The binder covers a largely acidic patch on a bacterial Smr domain-containing protein, where helices bearing glutamates, aspartates and some arginines lie beside a loop with a tryptophan. All structures and binding outcomes described here are predicted by computation, and none is measured.

Target sequence: MPKPWKKKQRENDDASAPRTLHTERIVDELDLHGLTGDEAERRLELFLDRIAASDPGGVVRVITGRGAGSATGPVIQPLVREALTGWLRDRVADWAVDVGGGAYLVRVKG

Starting minibinder, 67 residues: SRDERGRRILRKLVDAGVEKFPSLWKVWRILKAAAEKYGISDEIVHEAHREFRRRMREKYAREAAAQ

Predicted starting complex, target first:
Amino acid sequence: MPKPWKKKQRENDDASAPRTLHTERIVDELDLHGLTGDEAERRLELFLDRIAASDPGGVVRVITGRGAGSATGPVIQPLVREALTGWLRDRVADWAVDVGGGAYLVRVKG
Amino acid sequence: SRDERGRRILRKLVDAGVEKFPSLWKVWRILKAAAEKYGISDEIVHEAHREFRRRMREKYAREAAAQ
């Protein structure tokens, strides 16, 4: 029997250990910071549809910004979270907050 | 059925959204609030919003073609 070299990461009960979105290669990136909510939602929908076609299962970064320091810019972050978990959820296999909190990582469902 | 009543309620809100309120996130929130009030399933809400998005794409296509 061959050695379980393919279990380089973990061996025991972590055979089901989840892949974190953090360690995945990012296939594309969308920057929504500074946009209006209406512009952001349109670009987000088009972007996810495009990735679903070109790179199904791929992980993308959606940059929202944190809203700090913008006197006139809306906070996009909750808007995007609402879309990813709600009305765009049929395009979302998984999602997480990126390091630093100014973006989301999204595994796009094809 | 209960599902058909729910779809009918949300369709009225979608119709209003197509007429005068084309913000995807605002219409989503309106549909969710109605669904909470009338006990409509989240799957029907998602279905209604997908129909709203389809109708908005058709509306914009007609307006572009008329230019």

On the binder's second helix, Leu24, Trp25, Trp28 and Arg29 together meet the target's Glu41, Leu79, Glu82 and Trp87. Its third helix adds packing on Trp87 and salt bridges to the target's Glu45 and Arg89. Each mutant is made from and compared with the template, the best design so far, and its swaps are discarded unless it becomes the new template.

Mutant 1 changes arginine 29 to leucine, arginine 53 to tyrosine and tyrosine 60 to aspartate, and is expected to be a much weaker binder. No reliable complex emerges. Both arginines form salt bridges in the template, to the target's Glu82 and Glu45 respectively, so losing positive charge opposite an acidic surface is a plausible cause.

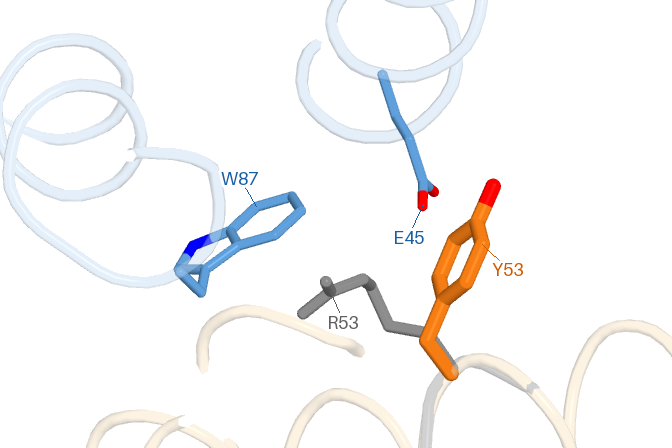
Arginine 53 to tyrosine, overlaid on the template's pose near target Glu45 and Trp87, with the old side chain gray, the new one orange and target residues blue. Here and below, any dashes link polar atoms that lie close in one sampled model; the text goes by what most predictions agree on, which may be fewer bonds.

Mutant 2 swaps leucine 24 to isoleucine, tryptophan 28 to phenylalanine and arginine 53 to lysine. The predicted effect is strongly negative, and the binder's placement becomes uncertain. All the original residues touch the target's Trp87, which suggests that chemically conservative swaps can still spoil the fit around this ring.

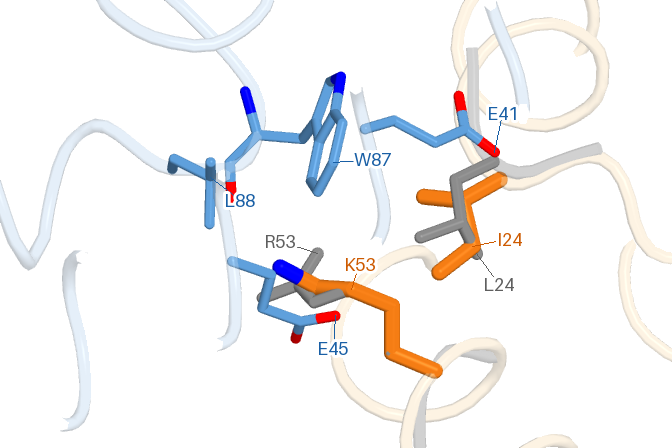
Leucine 24 to isoleucine and arginine 53 to lysine, overlaid on the template's pose near target Glu41, Glu45 and Trp87.

With leucine 24 to phenylalanine, glutamate 43 to lysine and tyrosine 60 to arginine, the modelled interface of mutant 3 deteriorates sharply. Phe24 extends its packing to the target's Arg42, but Lys43 gives up the salt bridge to target Arg89, and Arg60 brings like charge close to Arg42. The binder's Ser23 also loses its hydrogen bond to target Asp38.

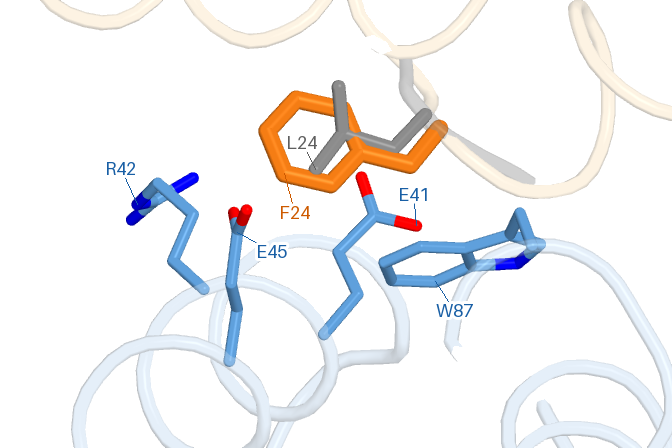
Leucine 24 to phenylalanine beside target Glu41, Arg42 and Trp87.

Mutant 4 combines serine 23 to asparagine, leucine 24 to methionine and aspartate 42 to histidine, which is expected to hurt badly. The model finds no dependable arrangement. Histidine removes the negative charge that pairs with the target's Arg89, while the other swaps alter residues facing target Asp38 and Glu41; any of these could contribute.

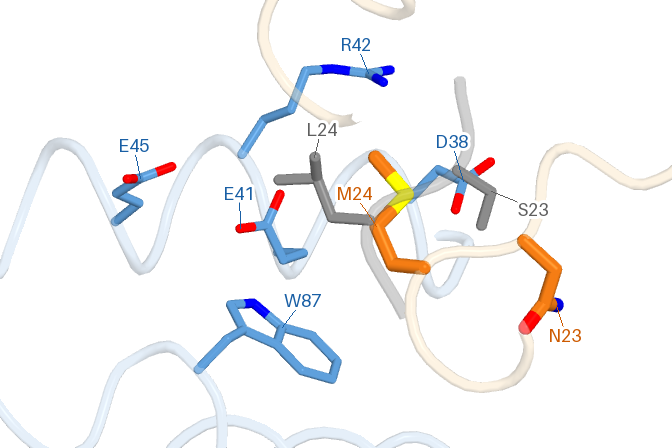
Leucine 24 to methionine and serine 23 to asparagine near target Asp38, Glu41 and Trp87.

Mutant 5 changes leucine 24 to tyrosine and tryptophan 25 to threonine, and is expected to be a stronger binder. Tyr24 packs against the target's Arg42 as well as Glu41 and Trp87. Thr25 adds a hydrogen bond to Glu41 and still touches target Leu79, apparently a good fit for a small hydroxyl side chain. Hydrogen bonds from binder positions 23 and 25 to target Asp38 disappear, but the binder's Arg50 now pairs with target Asp90 and its Tyr60 packs on Arg42. This mutant becomes the template.

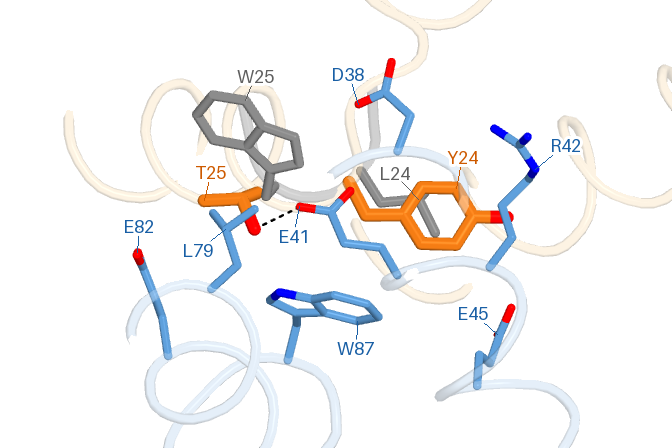
Tryptophan 25 to threonine and leucine 24 to tyrosine among target Glu41, Arg42, Leu79 and Trp87.

In mutant 6, the swaps are phenylalanine 21 to glycine, histidine 46 to glutamine and arginine 50 to tyrosine, and the modelled interface improves. Gln46 hydrogen bonds to the target backbone at Gly86, whereas histidine does so at Trp87, and it keeps the packing on target Arg89. Tyr50 forfeits the Asp90 salt bridge, and position 21 has no lasting contact either way. The contacts do not clearly explain the gain. All three swaps enter the template.

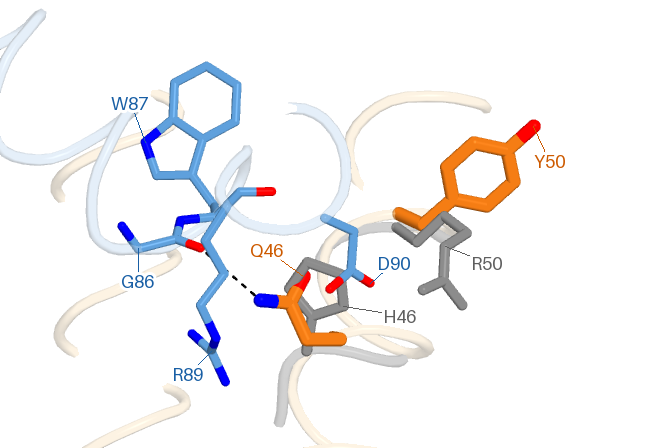
Histidine 46 to glutamine and arginine 50 to tyrosine near target Gly86, Trp87, Arg89 and Asp90.

Mutant 7 takes tyrosine 24 to glycine, aspartate 42 to proline and arginine 57 to methionine, with a large negative predicted effect. Gly24 retains only the backbone hydrogen bond to the target's Glu41, having no side chain to pack. The salt bridges from position 42 to target Arg89 and from position 57 to target Glu45 also vanish, and proline may strain the third helix.

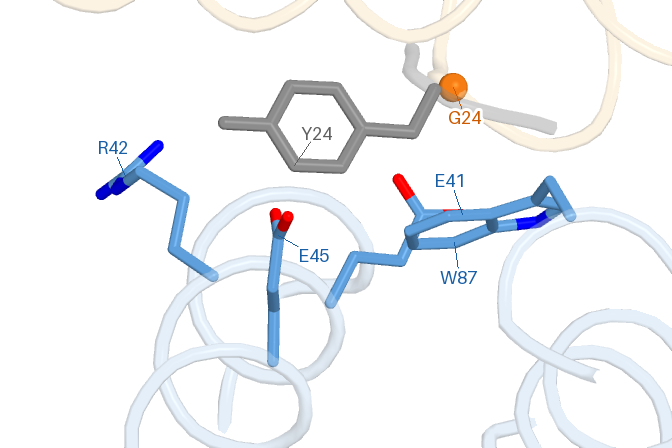
Tyrosine 24 to glycine facing target Glu41, Arg42 and Trp87.

Swapping threonine 25 to phenylalanine and arginine 57 to isoleucine in mutant 8 is expected to hurt greatly. No trustworthy complex is obtained. Phenylalanine lacks the hydroxyl that suits the target's Glu41, and isoleucine cannot pair with its Glu45. Bulk alone is an incomplete explanation, since position 25 accommodates tryptophan in the starting design.

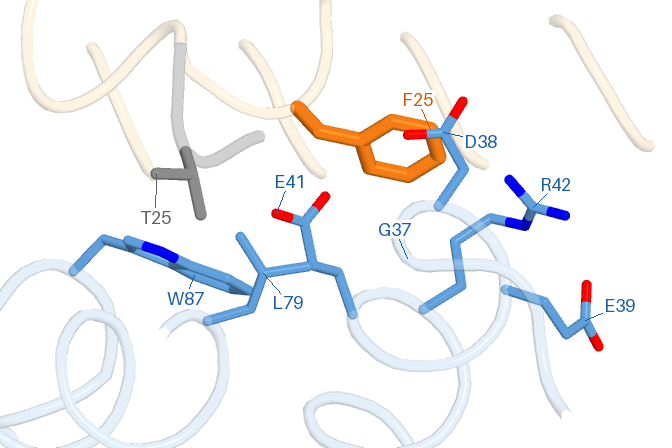
Threonine 25 to phenylalanine, overlaid on the template's pose near target Asp38, Glu41 and Leu79.

Mutant 9 carries tyrosine 24 to leucine, arginine 53 to lysine and arginine 57 to isoleucine, and is expected to be a far weaker binder. Its position on the target is unresolved. The swaps remove an aromatic ring beside the target's Trp87 and alter both partners of its Glu45, probably undermining packing and charge pairing together.

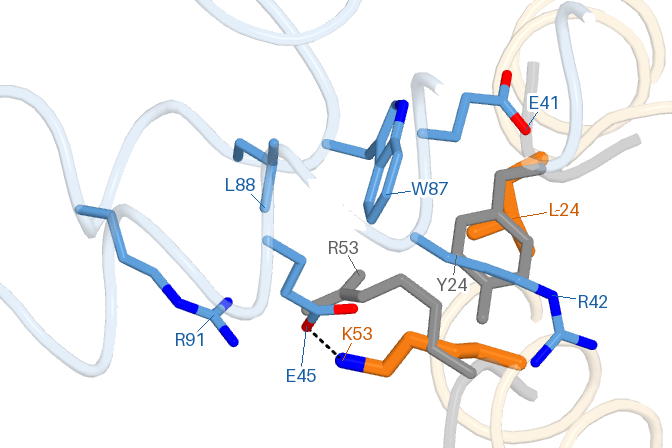
Tyrosine 24 to leucine and arginine 53 to lysine near target Glu41, Glu45 and Trp87.

For mutant 10, with serine 23 to asparagine, threonine 25 to asparagine and arginine 57 to glutamine, the predicted effect is negative. Asn23 only grazes the target, as serine does. Asn25 trades threonine's side-chain hydrogen bond with target Glu41 for bonds to Trp87 and the Leu79 backbone. These apparently fail to offset the loss of the Glu45 salt bridge at position 57 and of packing by the binder's Trp28 and Arg29 on target Glu82.

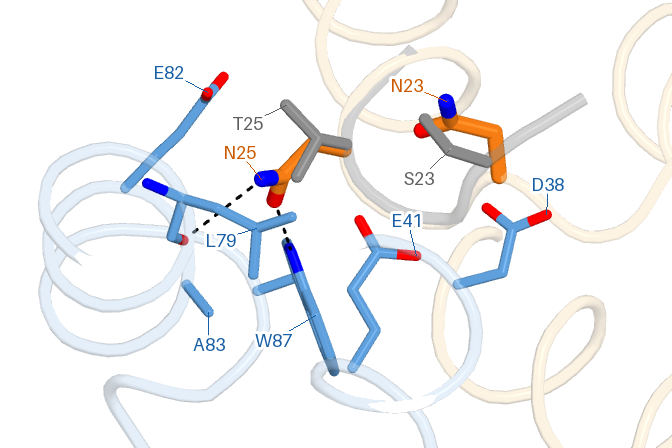
Threonine 25 to asparagine and serine 23 to asparagine near target Asp38, Glu41, Leu79 and Trp87.

Mutant 11 changes tyrosine 24 to asparagine, arginine 29 to lysine and arginine 57 to glutamine, and the modelled interface deteriorates. Asn24 still touches the target's Trp87 but no longer packs on its Glu41 or Arg42. Lys29 keeps the positive charge yet hardly reaches target Glu82, and Gln57 leaves Glu45.

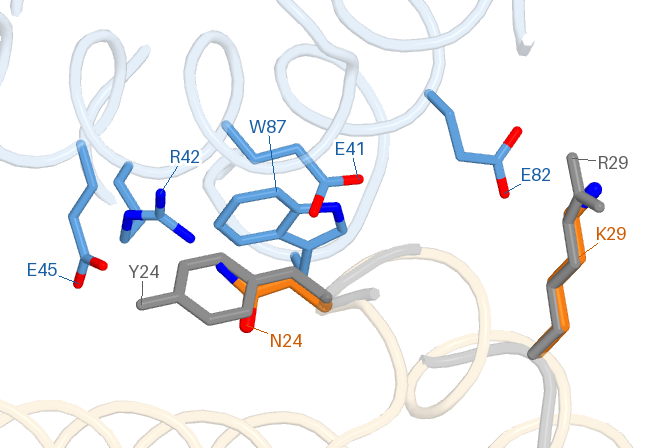
Tyrosine 24 to asparagine and arginine 29 to lysine near target Glu41, Glu82 and Trp87.

Mutant 12, with arginine 29 to isoleucine and arginine 57 to valine, is expected to be a weaker binder. Neither short hydrophobic side chain stays in contact with the target. The lost salt bridges to its Glu82 and Glu45 are the likely cause, although their shares cannot be separated.

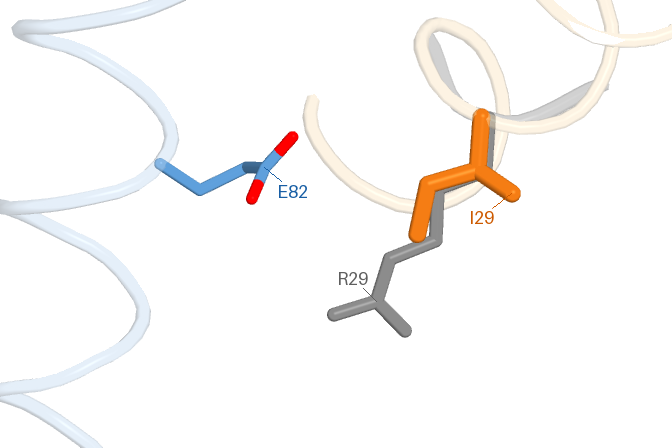
Arginine 29 to isoleucine opposite target Glu82.

Mutant 13 swaps tyrosine 24 to glutamine and arginine 57 to lysine, and the modelled interface deteriorates markedly. Lys57 keeps the salt bridge to the target's Glu45 and adds one to its Asp49. However, both Gln24 and the binder's Tyr60 lose packing on target Arg42, which points to the missing ring at position 24 as the likelier cause.

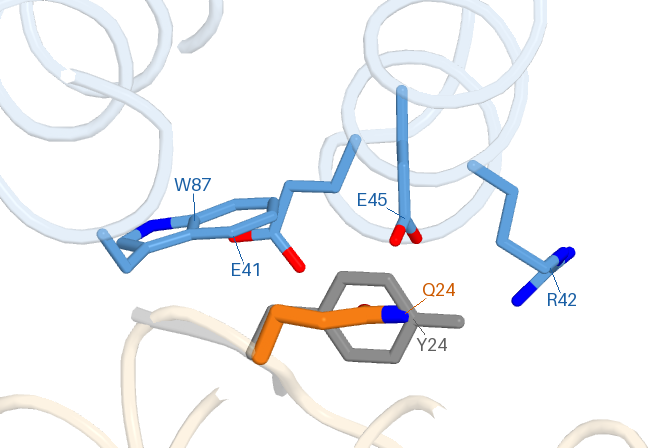
Tyrosine 24 to glutamine beside target Glu41, Arg42 and Trp87.

In mutant 14, histidine 49 to tyrosine, arginine 53 to lysine and tyrosine 60 to phenylalanine are together expected to hurt severely. The prediction settles on no reliable pose. The first two swaps reshape the packing around the target's Trp87, and the third removes the hydroxyl from a residue that hydrogen bonds to its Arg42. Lys53 again accompanies an unresolved complex, though it is never tested alone.

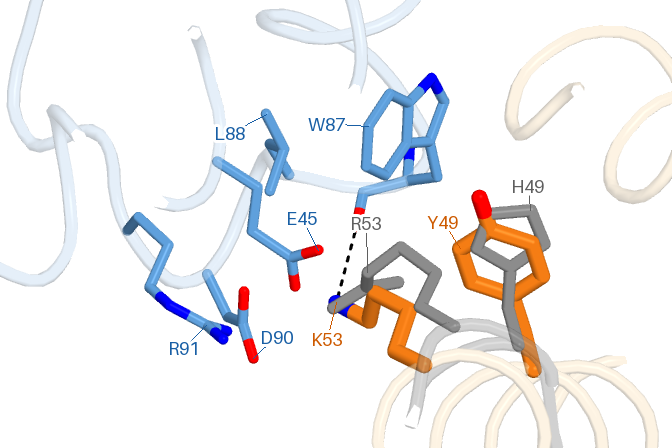
Arginine 53 to lysine and histidine 49 to tyrosine near target Glu45, Trp87 and Asp90.

Mutant 15 changes serine 23 to histidine and threonine 25 to methionine, and the predicted effect is strongly negative. His23 gains packing on the target's Gly37 and Asp38 and a hydrogen bond to the latter. Met25 keeps packing on target Leu79 and Glu82 but loses the side-chain hydrogen bond to Glu41. That bond may matter more than the added contacts at the edge.

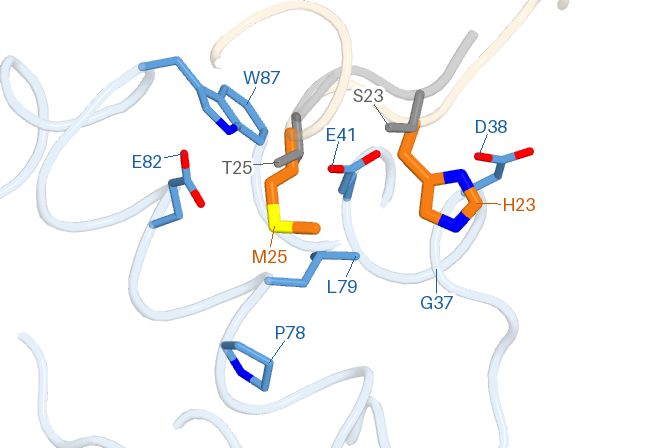
Threonine 25 to methionine and serine 23 to histidine near target Asp38, Glu41 and Leu79.

With aspartate 42 to tyrosine, glutamine 46 to arginine and tyrosine 60 to histidine, mutant 16 is expected to be a much weaker binder. No credible placement is found. The target's Arg89 loses an acidic partner and would face a positive charge at position 46, a plausible source of repulsion. His60 may also disturb the contact with target Arg42.

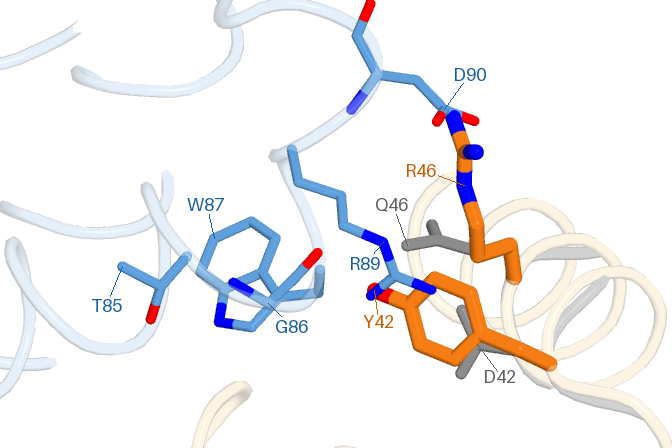
Glutamine 46 to arginine and aspartate 42 to tyrosine, overlaid on the template's pose near target Gly86, Arg89 and Asp90.

Mutant 17 swaps proline 22 to leucine, arginine 57 to lysine and tyrosine 60 to arginine, which is expected to help. Lys57 preserves the salt bridge to the target's Glu45, and loop position 22 stays clear of the target. Arg60 packs on target Arg42 despite their like charges. These contacts leave the gain unexplained, and Lys57 and Arg60 each also occur in a mutant that fares much worse. This mutant becomes the template.

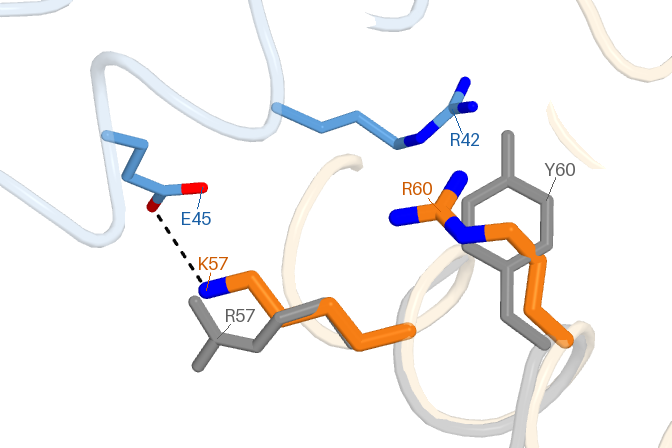
Tyrosine 60 to arginine and arginine 57 to lysine near target Arg42 and Glu45, with the earlier binder overlaid on the mutant's pose.

Mutant 17 is the best design overall, retaining the swaps of mutants 5 and 6. It has a confidently modelled interface and is expected to be a far stronger binder than the starting design.

Final sequence: SRDERGRRILRKLVDAGVEKGLSYTKVWRILKAAAEKYGISDEIVQEAHYEFRRRMKEKRAREAAAQ

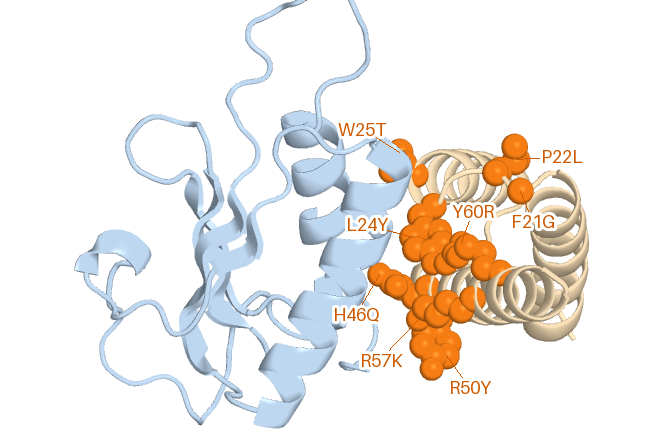
The final complex, with the target pale blue, the binder pale orange and side chains that differ from the start as orange spheres.

Because swaps are always tested in groups, preferences at single positions remain inferences. The predictions favor enclosing the target's Trp87 with the binder's Tyr24, Trp28, His49 and Arg53. Position 24 does best as tyrosine, spanning target Glu41, Arg42 and Trp87, although phenylalanine's similar contacts do not rescue mutant 3. Position 25 favors threonine, which hydrogen bonds to Glu41 while touching target Leu79.

The target's glutamates favor long, positive partners: arginine at binder position 29 for Glu82, and arginine at 53 with arginine or lysine at 57 for Glu45. Neutral, polar glutamine suits position 46 beside target Gly86 and Arg89, and tyrosine or arginine at 60 can pack on target Arg42. The predictions argue against shrinking Tyr24, making position 25 hydrophobic, replacing Arg53 even with lysine, removing the charge at 29 or 57, and placing positive residues opposite the target's Arg89.